# Side-chain changes in a nanobody designed against a bacterial restriction endonuclease

The target is a bacterial restriction endonuclease with this sequence: MLLQQDVLEDIEIALQRLSNLATFWDGKKSILELKTANYNWRQMEWWSFYFEYLCFQKLREHFQIPGDRFGRVKTASFDLKRNINWDLKAKAIKSDDHRSILNDMSAIQRSIEQYGAHGLIIGLCDVEYNDNNRTFQTWHEQLKGGKSKYEIERLQRTSISRYRKTRADLLEILFLVINRENEQFLEIYHQGRNSNGQPRPPKYMLNYDEIDRFLVKELRYSDSE

The starting nanobody, numbered sequentially along its chain, is: QVQLVESGGGLVQAGGSLRLSCAASGRTRRIRYMGWFRQAPGKEREFVAAISRLFGSTYYADSVKGRFTISRDNAKNTVYLQMNSLKPEDTAVYYCAATDRYVSSGNLNEADYWGQGTQVTVSS

Predicted complex (target, then binder):
């Protein structure tokens, strides 16, 4: 894949800034950091938002963060901007989920038209599903202001398949670049209709079995073992 | 850097089953894909099956699809090939292969590491 120098410069800066991330994430500590930053701390999938938060913290001196990510209401089409637009994505490595839904197809197409390329920074995470007796879930709900004691106790009777993820390990970060030459290898995710009956805009979807078609650089944190 | 050791080969009658194992040792956390090839006498080595160590995606040659199942045990750094409904044409030396690179569709043709092979013989 032939890349513009501007794209390579963005990747090199991001690689350097992200090389020293903490890679073991405790769920409670991570949620408390997100709460202090007012960034998606209420969300059940805390580890995916924690990845985004860490990237924002490390990259904001070199990348623009469009929109008001730490306030509310304002939206932006992309997560980061330097020479090109970049989206952040966290992915759990599980056997039955080999895809990630990306941004709107039209947004990615416009990004490529405007800058020649569109970037993805993907954190591959090994998440642990070990919330026996639901103590992590209960703690998080109480932190959010809580449900009634009855509602909390009812949720605690839920089957083991609903246990929350309590720990995550960041294994590596992937730097992907989508351009006119490789865009054809993305899949299209067709959504249903919105409440006014109009078709929802389609999104692109990344198939991780085809990731070498987009992969420019990777940062592996634990290669020595 | 990575050593692959196959086991589980042997002689079996047509219609029978065998389970092959491939244990990896060394710098195994680097491995992204593992899989199996086979080579019958006088023929070129051919792809059989592959599995992604991170995502668990599987890929099979058309000739074995529905009969063979590849699986993994990442804690043991081992992949398995369950071979059911065996036919005389499955007779071959089976080789384990692995790579530390990302590849499309489990393509291990340029794998970095290869085992010594284990013989599978299917009698009629």
């Amino acid at each position: 894949m032939l890349l513009q120098q501007d794209v390579l410069e963005d990747i090199e800066i991001a690689l350097q800034r992200l090389s020293n991330l903490a890679t073991f994430w405790d769920g409670k500590k991570s949620i408390l950091e997100l709460k202090t930053a007012n960034y998606n701390w209420r969300q059940m999938e805390w580890w995916s938002f924690y990845f985004e938060y860490l990237c924002f913290q490390k990259l904001r001196e070199h990348f623009q963060i469009p929109g008001d990510r730490f306030g509310r209401v304002k939206t932006a089409s992309f997560d980061l901007k330097r020479n090109i637009n970049w989206d952040l994505k966290a992915k759990a490595i599980k056997s039955d989920d080999h895809r990630s839904i990306l941004n709107d197809m039209s947004a990615i197409q416009r990004s490529i038209e405007q800058y020649g390329a569109h970037g993805l920074i993907i954190g591959l995470c090994d998440v642990e599903y070990n919330d026996n007796n639901r103590t992590f879930q209960t703690w998080h709900e109480q932190l959010k202001g809580g449900k009634s004691k009855y509602e909390i106790e009812r949720l605690q009777r839920t089957s083991i398949s609903r246990y929350r993820k309590t720990r995550a390990d960041l294994l590596e970060i992937l730097f992907l670049v989508i351009n006119r030459e490789n865009e054809q290898f993305l899949e299209i995710y067709h959504q249903g209709r919105n409440s006014n009956g109009q078709p929802r805009p389609p999104k692109y979807m990344l198939n991780y079995d085809e990731i070498d078609r987009f992969l420019v650089k990777e940062l592996r944190y634990s290669d020595s073992e | 850097q990575v050593q692959l050791v196959e086991s589980g080969g042997g002689l079996v009658q047509a219609g029978g089953s065998l389970r092959l194992s491939c244990a990896a040792s060394g710098r195994t956390r680097r491995i992204r894909y593992m899989g199996w090839f086979r080579q019958a006498p006088g023929k070129e080595r051919e792809f059989v099956a592959a599995i992604s160590r991170l995502f668990g995606s599987t890929y099979y040659a058309d000739s074995v699809k529905g009969r063979f199942t590849i699986s993994r045990d990442n804690a043991k750094n081992t992949v398995y090939l369950q071979m059911n409904s065996l036919k005389p044409e499955d007779t071959a030396v089976y080789y384990c292969a692995a790579t530390d690179r990302y590849v499309s569709s489990g393509n291990l043709n340029e794998a970095d590491y290869w085992g010594q092979g284990t013989q599978v013989t299917v009698s009629s």

All structures and effects on binding described here come from computational prediction, not from measurements at the bench.

## 1. Phe55→Asp

In the nanobody's CDR2 loop, Phe55→Asp is predicted to destabilize the complex severely relative to the starting design, which serves as the reference until a change improves on it. The phenylalanine rests against target Lys91, His98 and Tyr208, and its backbone hydrogen-bonds to that histidine. With aspartate, the nanobody cannot be placed reliably, so there are no new contacts to interpret. A short, charged side chain probably cannot cover the surface that the ring did, and would be costly to bury. The reference keeps Phe55.

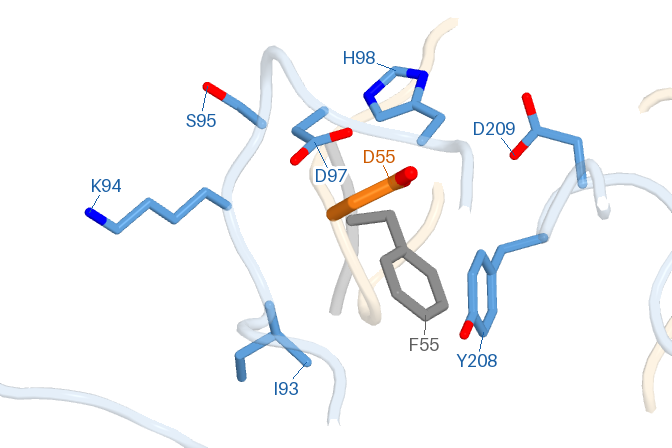
Phe55→Asp is overlaid on the earlier design's pose, with the old side chain gray, the new one orange and target residues, including His98 and Tyr208, blue. The close-ups each come from a single predicted structure, whose polar contacts are dashed; some don't hold up in repeat predictions, and the text doesn't count them.

## 2. Asp100→Glu

The CDR3 change Asp100→Glu is predicted to be neutral. Both residues hydrogen-bond to target Arg220 through their backbone. Adding a methylene group alters neither the backbone atoms nor the negative charge, which likely explains the tolerance. The change is not carried forward.

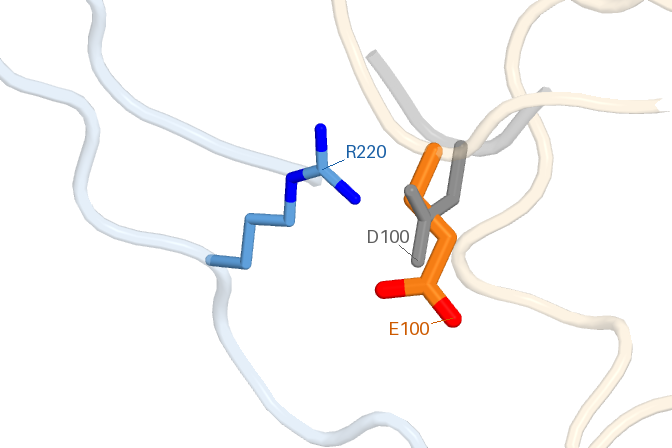
Asp100→Glu is shown beside target Arg220.

## 3. Leu54→Phe

Leu54→Phe, in CDR2, is predicted to stabilize the complex. Leucine only grazes target Ile93, Leu124 and Glu172. Phenylalanine settles against Ile93 and Leu124, while its backbone hydrogen-bonds to the backbone of target Lys94 and Ser95. The larger side chain appears to reach a hydrophobic patch that leucine leaves underfilled, seating the loop in the process.

Elsewhere, nanobody Tyr59 comes to rest on target Asp209, and nanobody Arg53 approaches the similarly charged target Lys94. Nanobody Arg29 stops packing against target Glu225, and nanobody Arg30 and Phe55 lose their backbone hydrogen bonds to target Arg220 and His98, respectively. The gains seem to outweigh these costs, and this design becomes the reference.

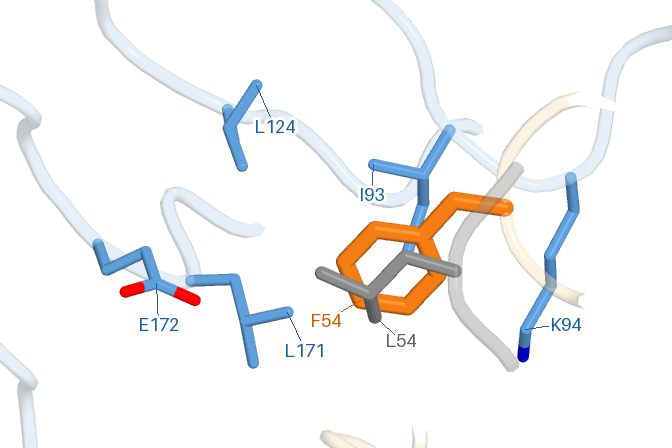
Leu54→Phe is shown with target Ile93, Lys94, Leu124, Leu171 and Glu172.

## 4. Ala111→Pro

Toward the end of CDR3, Ala111→Pro is predicted to be harmful. Neither residue makes a consistent contact with the target, so local contacts do not explain the result. Farther away, nanobody Tyr59 loses its packing against target Asp209, and nanobody Arg53 moves away from target Lys94. Proline restricts the backbone and removes an amide hydrogen, so an indirect effect through loop shape is possible. Alanine stays.

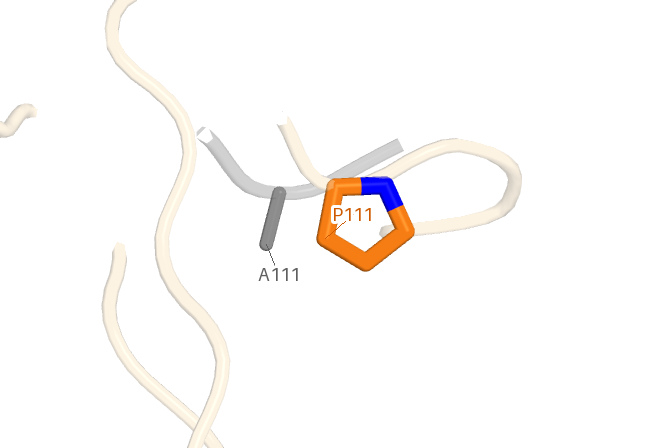
Ala111→Pro is shown with no target residue near enough to be drawn.

## 5. Gly56→Pro

Gly56→Pro, in CDR2, is predicted to be deleterious. Glycine lightly brushes target Ser95 and Asp96, whereas proline presses against target Asp96, Asp97 and His98. Nanobody Phe54 also reaches target Leu171, but nanobody Ser105 loses its hydrogen bond to target Glu210.

Added contact does not guarantee a better design. Glycine can adopt backbone angles that proline cannot, and the loop may need that freedom to position its neighboring aromatic residues without strain. The reference retains Gly56.

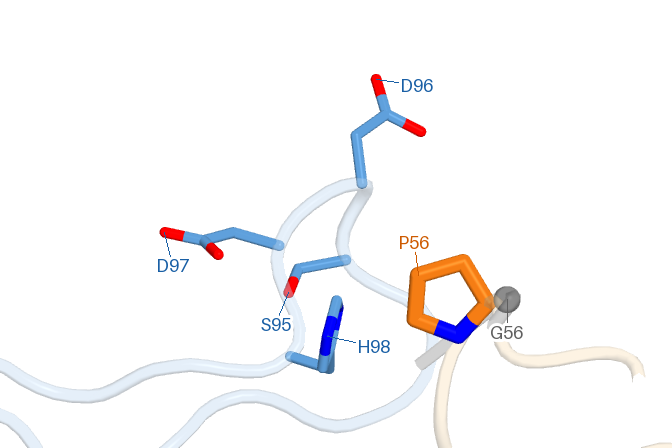
Gly56→Pro appears alongside target Ser95, Asp96, Asp97 and His98.

## 6. Phe55→Leu

The change Phe55→Leu is predicted to be very harmful. In the reference, the ring lies against target Lys91, Ile93, Asp97, His98 and Tyr208. Leucine keeps His98 and Tyr208 and picks up target Asp209, but lets go of the rest. Nearby, the backbone bond between nanobody Phe54 and target Lys94 disappears, as does the packing of nanobody Tyr59 on Asp209.

Because leucine is also nonpolar, hydrophobicity alone seems insufficient. The site probably calls for the breadth and flatness of an aromatic ring. The change is discarded.

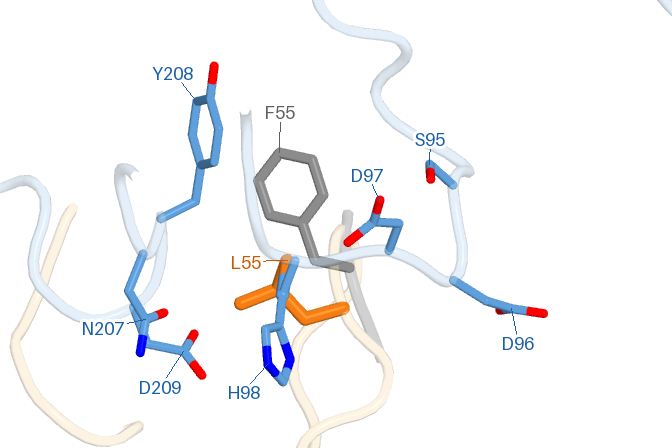
Phe55→Leu is shown among target residues including Asp97, His98, Tyr208 and Asp209.

## 7. Arg29→Lys

In CDR1, Arg29→Lys is predicted to be deleterious, though with some uncertainty. Arginine forms salt bridges with target Asp126 and Asp169 and lies against Asp169 and Leu171. Lysine carries the same charge but finds no lasting partner. Nanobody Phe54 also loses its backbone bond to target Lys94, although nanobody Phe55 gains contact with target Leu124. Arginine's longer reach and broad guanidinium group may be what lets it span the aspartates. Arg29 remains in the reference.

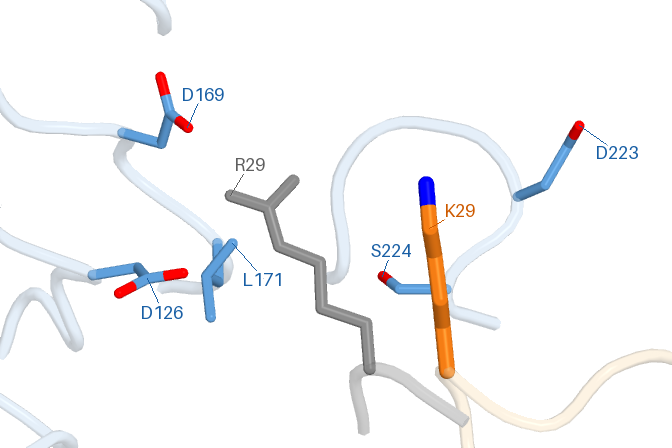
Arg29→Lys is shown with target residues including Asp126, Asp169 and Leu171.

## 8. Ser57→His

Ser57→His, in CDR2, is predicted to destabilize the complex. Serine hydrogen-bonds to target Asp209, while histidine turns to target His98, both touching it and hydrogen-bonding to it. Nanobody Arg30 also regains its backbone bond to target Arg220. One reading is that a small hydroxyl paired with a charged carboxylate suits this spot better than a bulky ring paired with another histidine. Serine is kept.

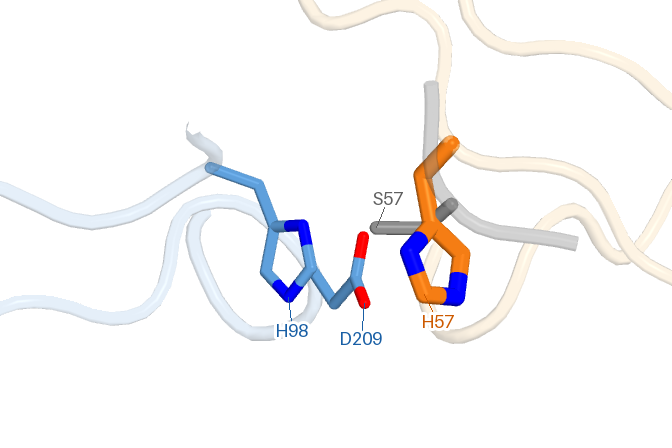
Ser57→His appears with target His98 and Asp209.

## 9. Phe54→Val

At position 54, Phe54→Val is predicted to be harmful. Valine still touches target Ile93, but lacks phenylalanine's contact with target Leu124 and its backbone bonds to target Lys94 and Ser95. The adjacent nanobody Phe55 trades target Lys91 for Leu124 and recovers its backbone bond to target His98.

Both leucine and valine fare worse than phenylalanine here, which suggests that the smaller aliphatic side chains cannot span the hydrophobic patch. The reference is unchanged.

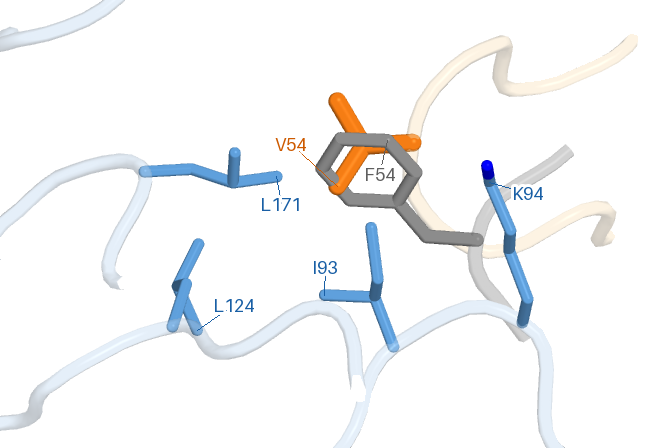
Phe54→Val is shown with target Ile93, Lys94, Leu124 and Leu171.

## 10. Phe55→Lys

Phe55→Lys is predicted to be strongly deleterious. The ring's contacts with target Lys91, Ile93, Asp97, His98 and Tyr208 give way to an arrangement too uncertain to interpret. Although acidic target residues lie nearby, a positive charge fails here just as the negative one did. The likely common cause is loss of the aromatic surface, compounded by the cost of pulling a charge out of water. Phe55 stays.

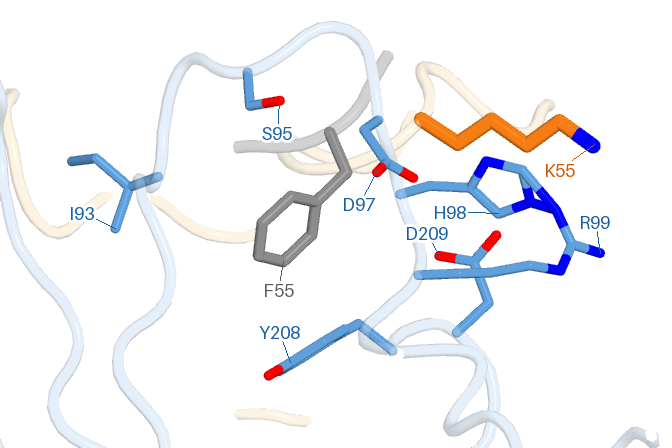
Phe55→Lys is drawn with target residues including Ile93, Asp97, His98 and Tyr208.

## 11. Arg32→Lys

The CDR1 change Arg32→Lys is predicted to be beneficial. Both side chains form salt bridges with target Glu172 and Glu218, and both sit near the positive target Arg220, so their own contacts do not explain the gain.

Elsewhere, nanobody Phe54 now meets target Leu171, and nanobody Tyr102 meets target Leu124. The slimmer lysine may let these rings settle closer. Nanobody Arg53 also leaves the vicinity of target Lys94, but that potential repulsion vanishes in several unfavorable trials too, making it a weak explanation. The design with Lys32 and Phe54 becomes the reference.

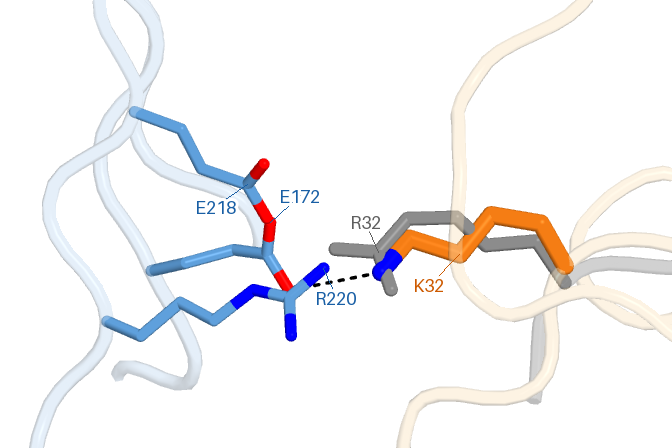
Arg32→Lys is shown beside target Glu172, Glu218 and Arg220.

## 12. Val103→Ile

In CDR3, Val103→Ile is predicted to be harmless but no improvement. Valine skims target Asp209 and Asp212, and isoleucine does the same while also brushing target Glu210. This acidic stretch probably offers little for an extra nonpolar carbon to bury itself against. The reference keeps valine.

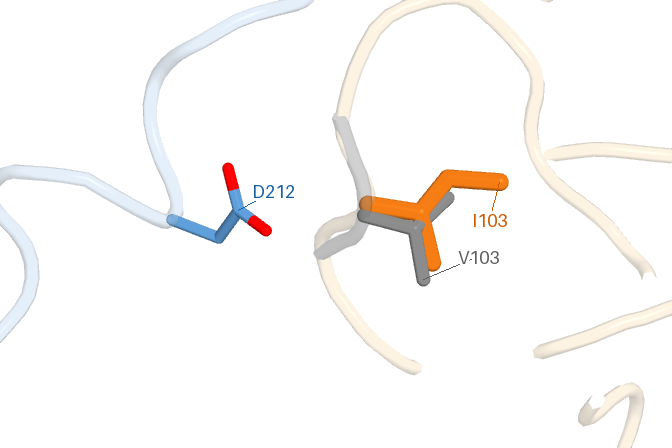
Val103→Ile appears next to target Asp212.

## 13. Phe55→Thr

Phe55→Thr is predicted to destabilize the complex greatly. Like leucine, threonine touches target His98, Tyr208 and Asp209 while giving up Lys91, Ile93 and Asp97. It also hydrogen-bonds to Asp209.

The disturbance spreads: nanobody Phe54 loses its backbone bond to target Lys94, nanobody Lys32 its salt bridge to target Glu218, and nanobody Arg30 its contact with target Leu171. Neither the new hydrogen bond nor added packing of nanobody Arg29 against target Asp126 appears to compensate for the missing ring. The change is dropped.

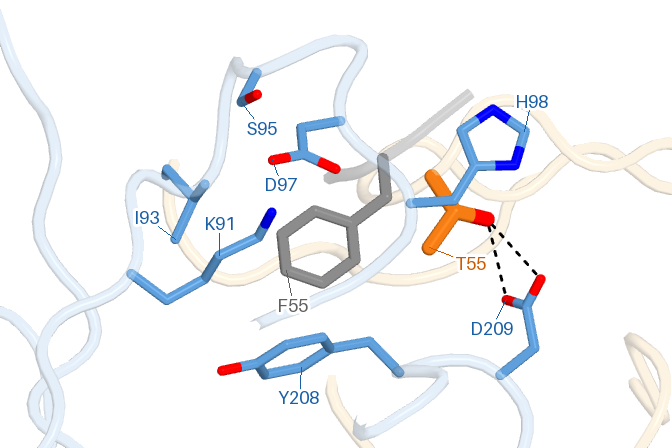
Phe55→Thr is shown among target residues including Lys91, His98, Tyr208 and Asp209.

## 14. Phe55→Trp

At the same position, Phe55→Trp is predicted to be neutral. Tryptophan preserves the contacts with target Lys91, Asp97, His98 and Tyr208, loses Ile93, and adds a hydrogen bond to the backbone of target Ala92. Nanobody Lys32 loses its salt bridge to target Glu218.

Set beside aspartate, leucine, lysine and threonine, this result supports the inference that a large aromatic face is what matters here. With no net gain from tryptophan, the reference retains phenylalanine.

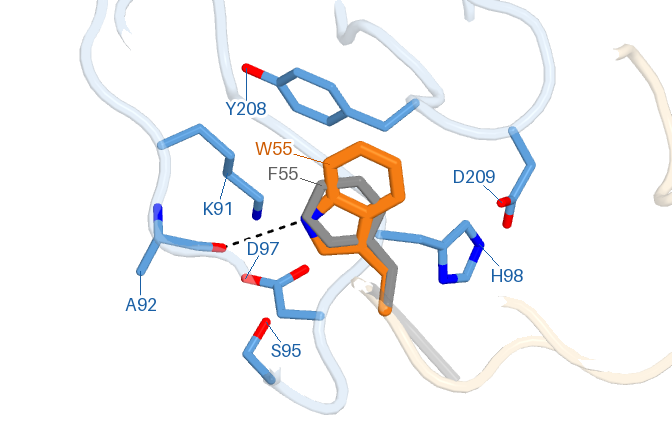
Phe55→Trp is shown with target residues including Lys91, Ala92, His98 and Tyr208.

## 15. Tyr102→His

Tyr102→His, in CDR3, is predicted to leave the stability of the complex about the same. Tyrosine hydrogen-bonds to target Glu172 and lies against target Leu124, Leu174, Ile211, Leu215 and Glu218. Histidine keeps the hydrogen bond and the contacts with Leu174, Ile211 and Leu215, so a smaller polar ring seems able to do the essential job.

Other contacts reshuffle. Nanobody Arg30 and Phe54 stop packing against target Leu171, and nanobody Lys32 parts from target Glu218. In return, Arg30 leans on target Glu172, and nanobody Ser105 adds a backbone bond to target Glu210. Tyr102 stays.

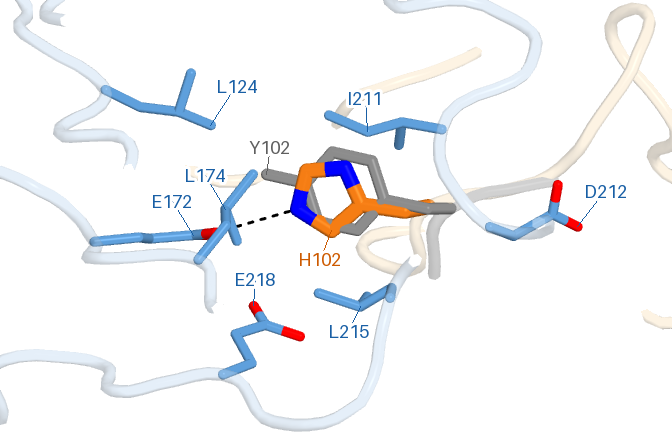
Tyr102→His appears with target residues including Glu172, Leu174, Ile211 and Leu215.

## 16. Tyr59→Phe

The CDR2 change Tyr59→Phe is predicted to be helpful. Tyrosine both rests against target Asp209 and hydrogen-bonds to it, whereas phenylalanine keeps only the packing. The contacts alone do not explain why losing a bond should help. In the resulting model, nanobody Tyr33 and Ser57 hydrogen-bond to Asp209, so another hydroxyl may have been redundant or awkwardly placed. This design becomes the reference.

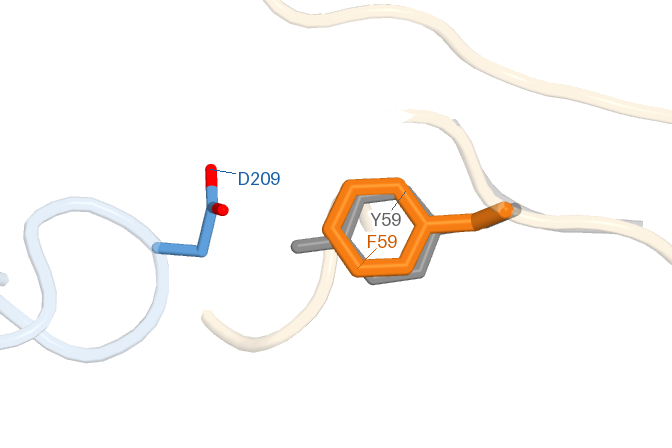
Tyr59→Phe is shown beside target Asp209.

## The best design and what the target favors

The best design carries Arg32→Lys/Leu54→Phe/Tyr59→Phe, which together are predicted to stabilize the complex greatly relative to the start. Its sequence is: QVQLVESGGGLVQAGGSLRLSCAASGRTRRIKYMGWFRQAPGKEREFVAAISRFFGSTFYADSVKGRFTISRDNAKNTVYLQMNSLKPEDTAVYYCAATDRYVSSGNLNEADYWGQGTQVTVSS

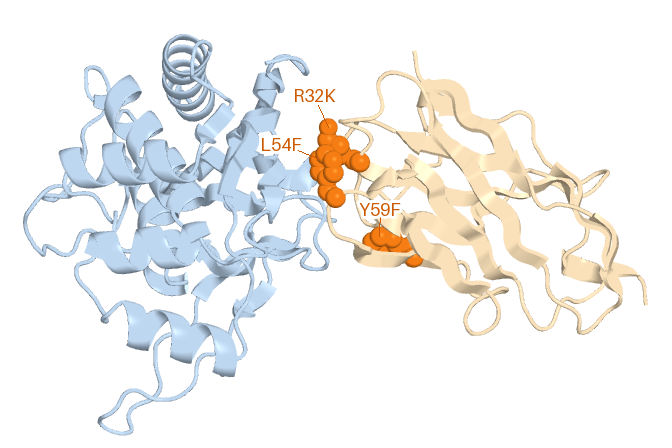
The whole final complex shows the target in pale blue and the nanobody in pale orange, with the side chains from Arg32→Lys/Leu54→Phe/Tyr59→Phe as orange spheres.

Above all, the predictions favor adjacent aromatic residues in CDR2. Nanobody position 55 needs a broad ring, phenylalanine or tryptophan, against target Lys91, His98 and Tyr208. At position 54, phenylalanine suits the patch of target Ile93, Leu124 and Leu171 better than leucine or valine. Further along the loop, the predictions prefer glycine at 56, with serine at 57 and phenylalanine at 59 facing target Asp209.

In CDR1, they favor positive side chains matched to each acidic site: probably arginine at 29 for target Asp126 and Asp169, but lysine at 32 for target Glu172 and Glu218. In CDR3, tyrosine or histidine at 102 covers target Leu174, Ile211 and Leu215, while conservative changes at 100 and 103 make little difference. Nanobody Arg30, Ser104 and Ser105 also make polar contacts in the model, though no trial tests them.

The predictions argue most strongly against a charged or other nonaromatic residue at nanobody position 55. They also disfavor a smaller aliphatic residue at 54, histidine at 57, and proline at 56 or 111.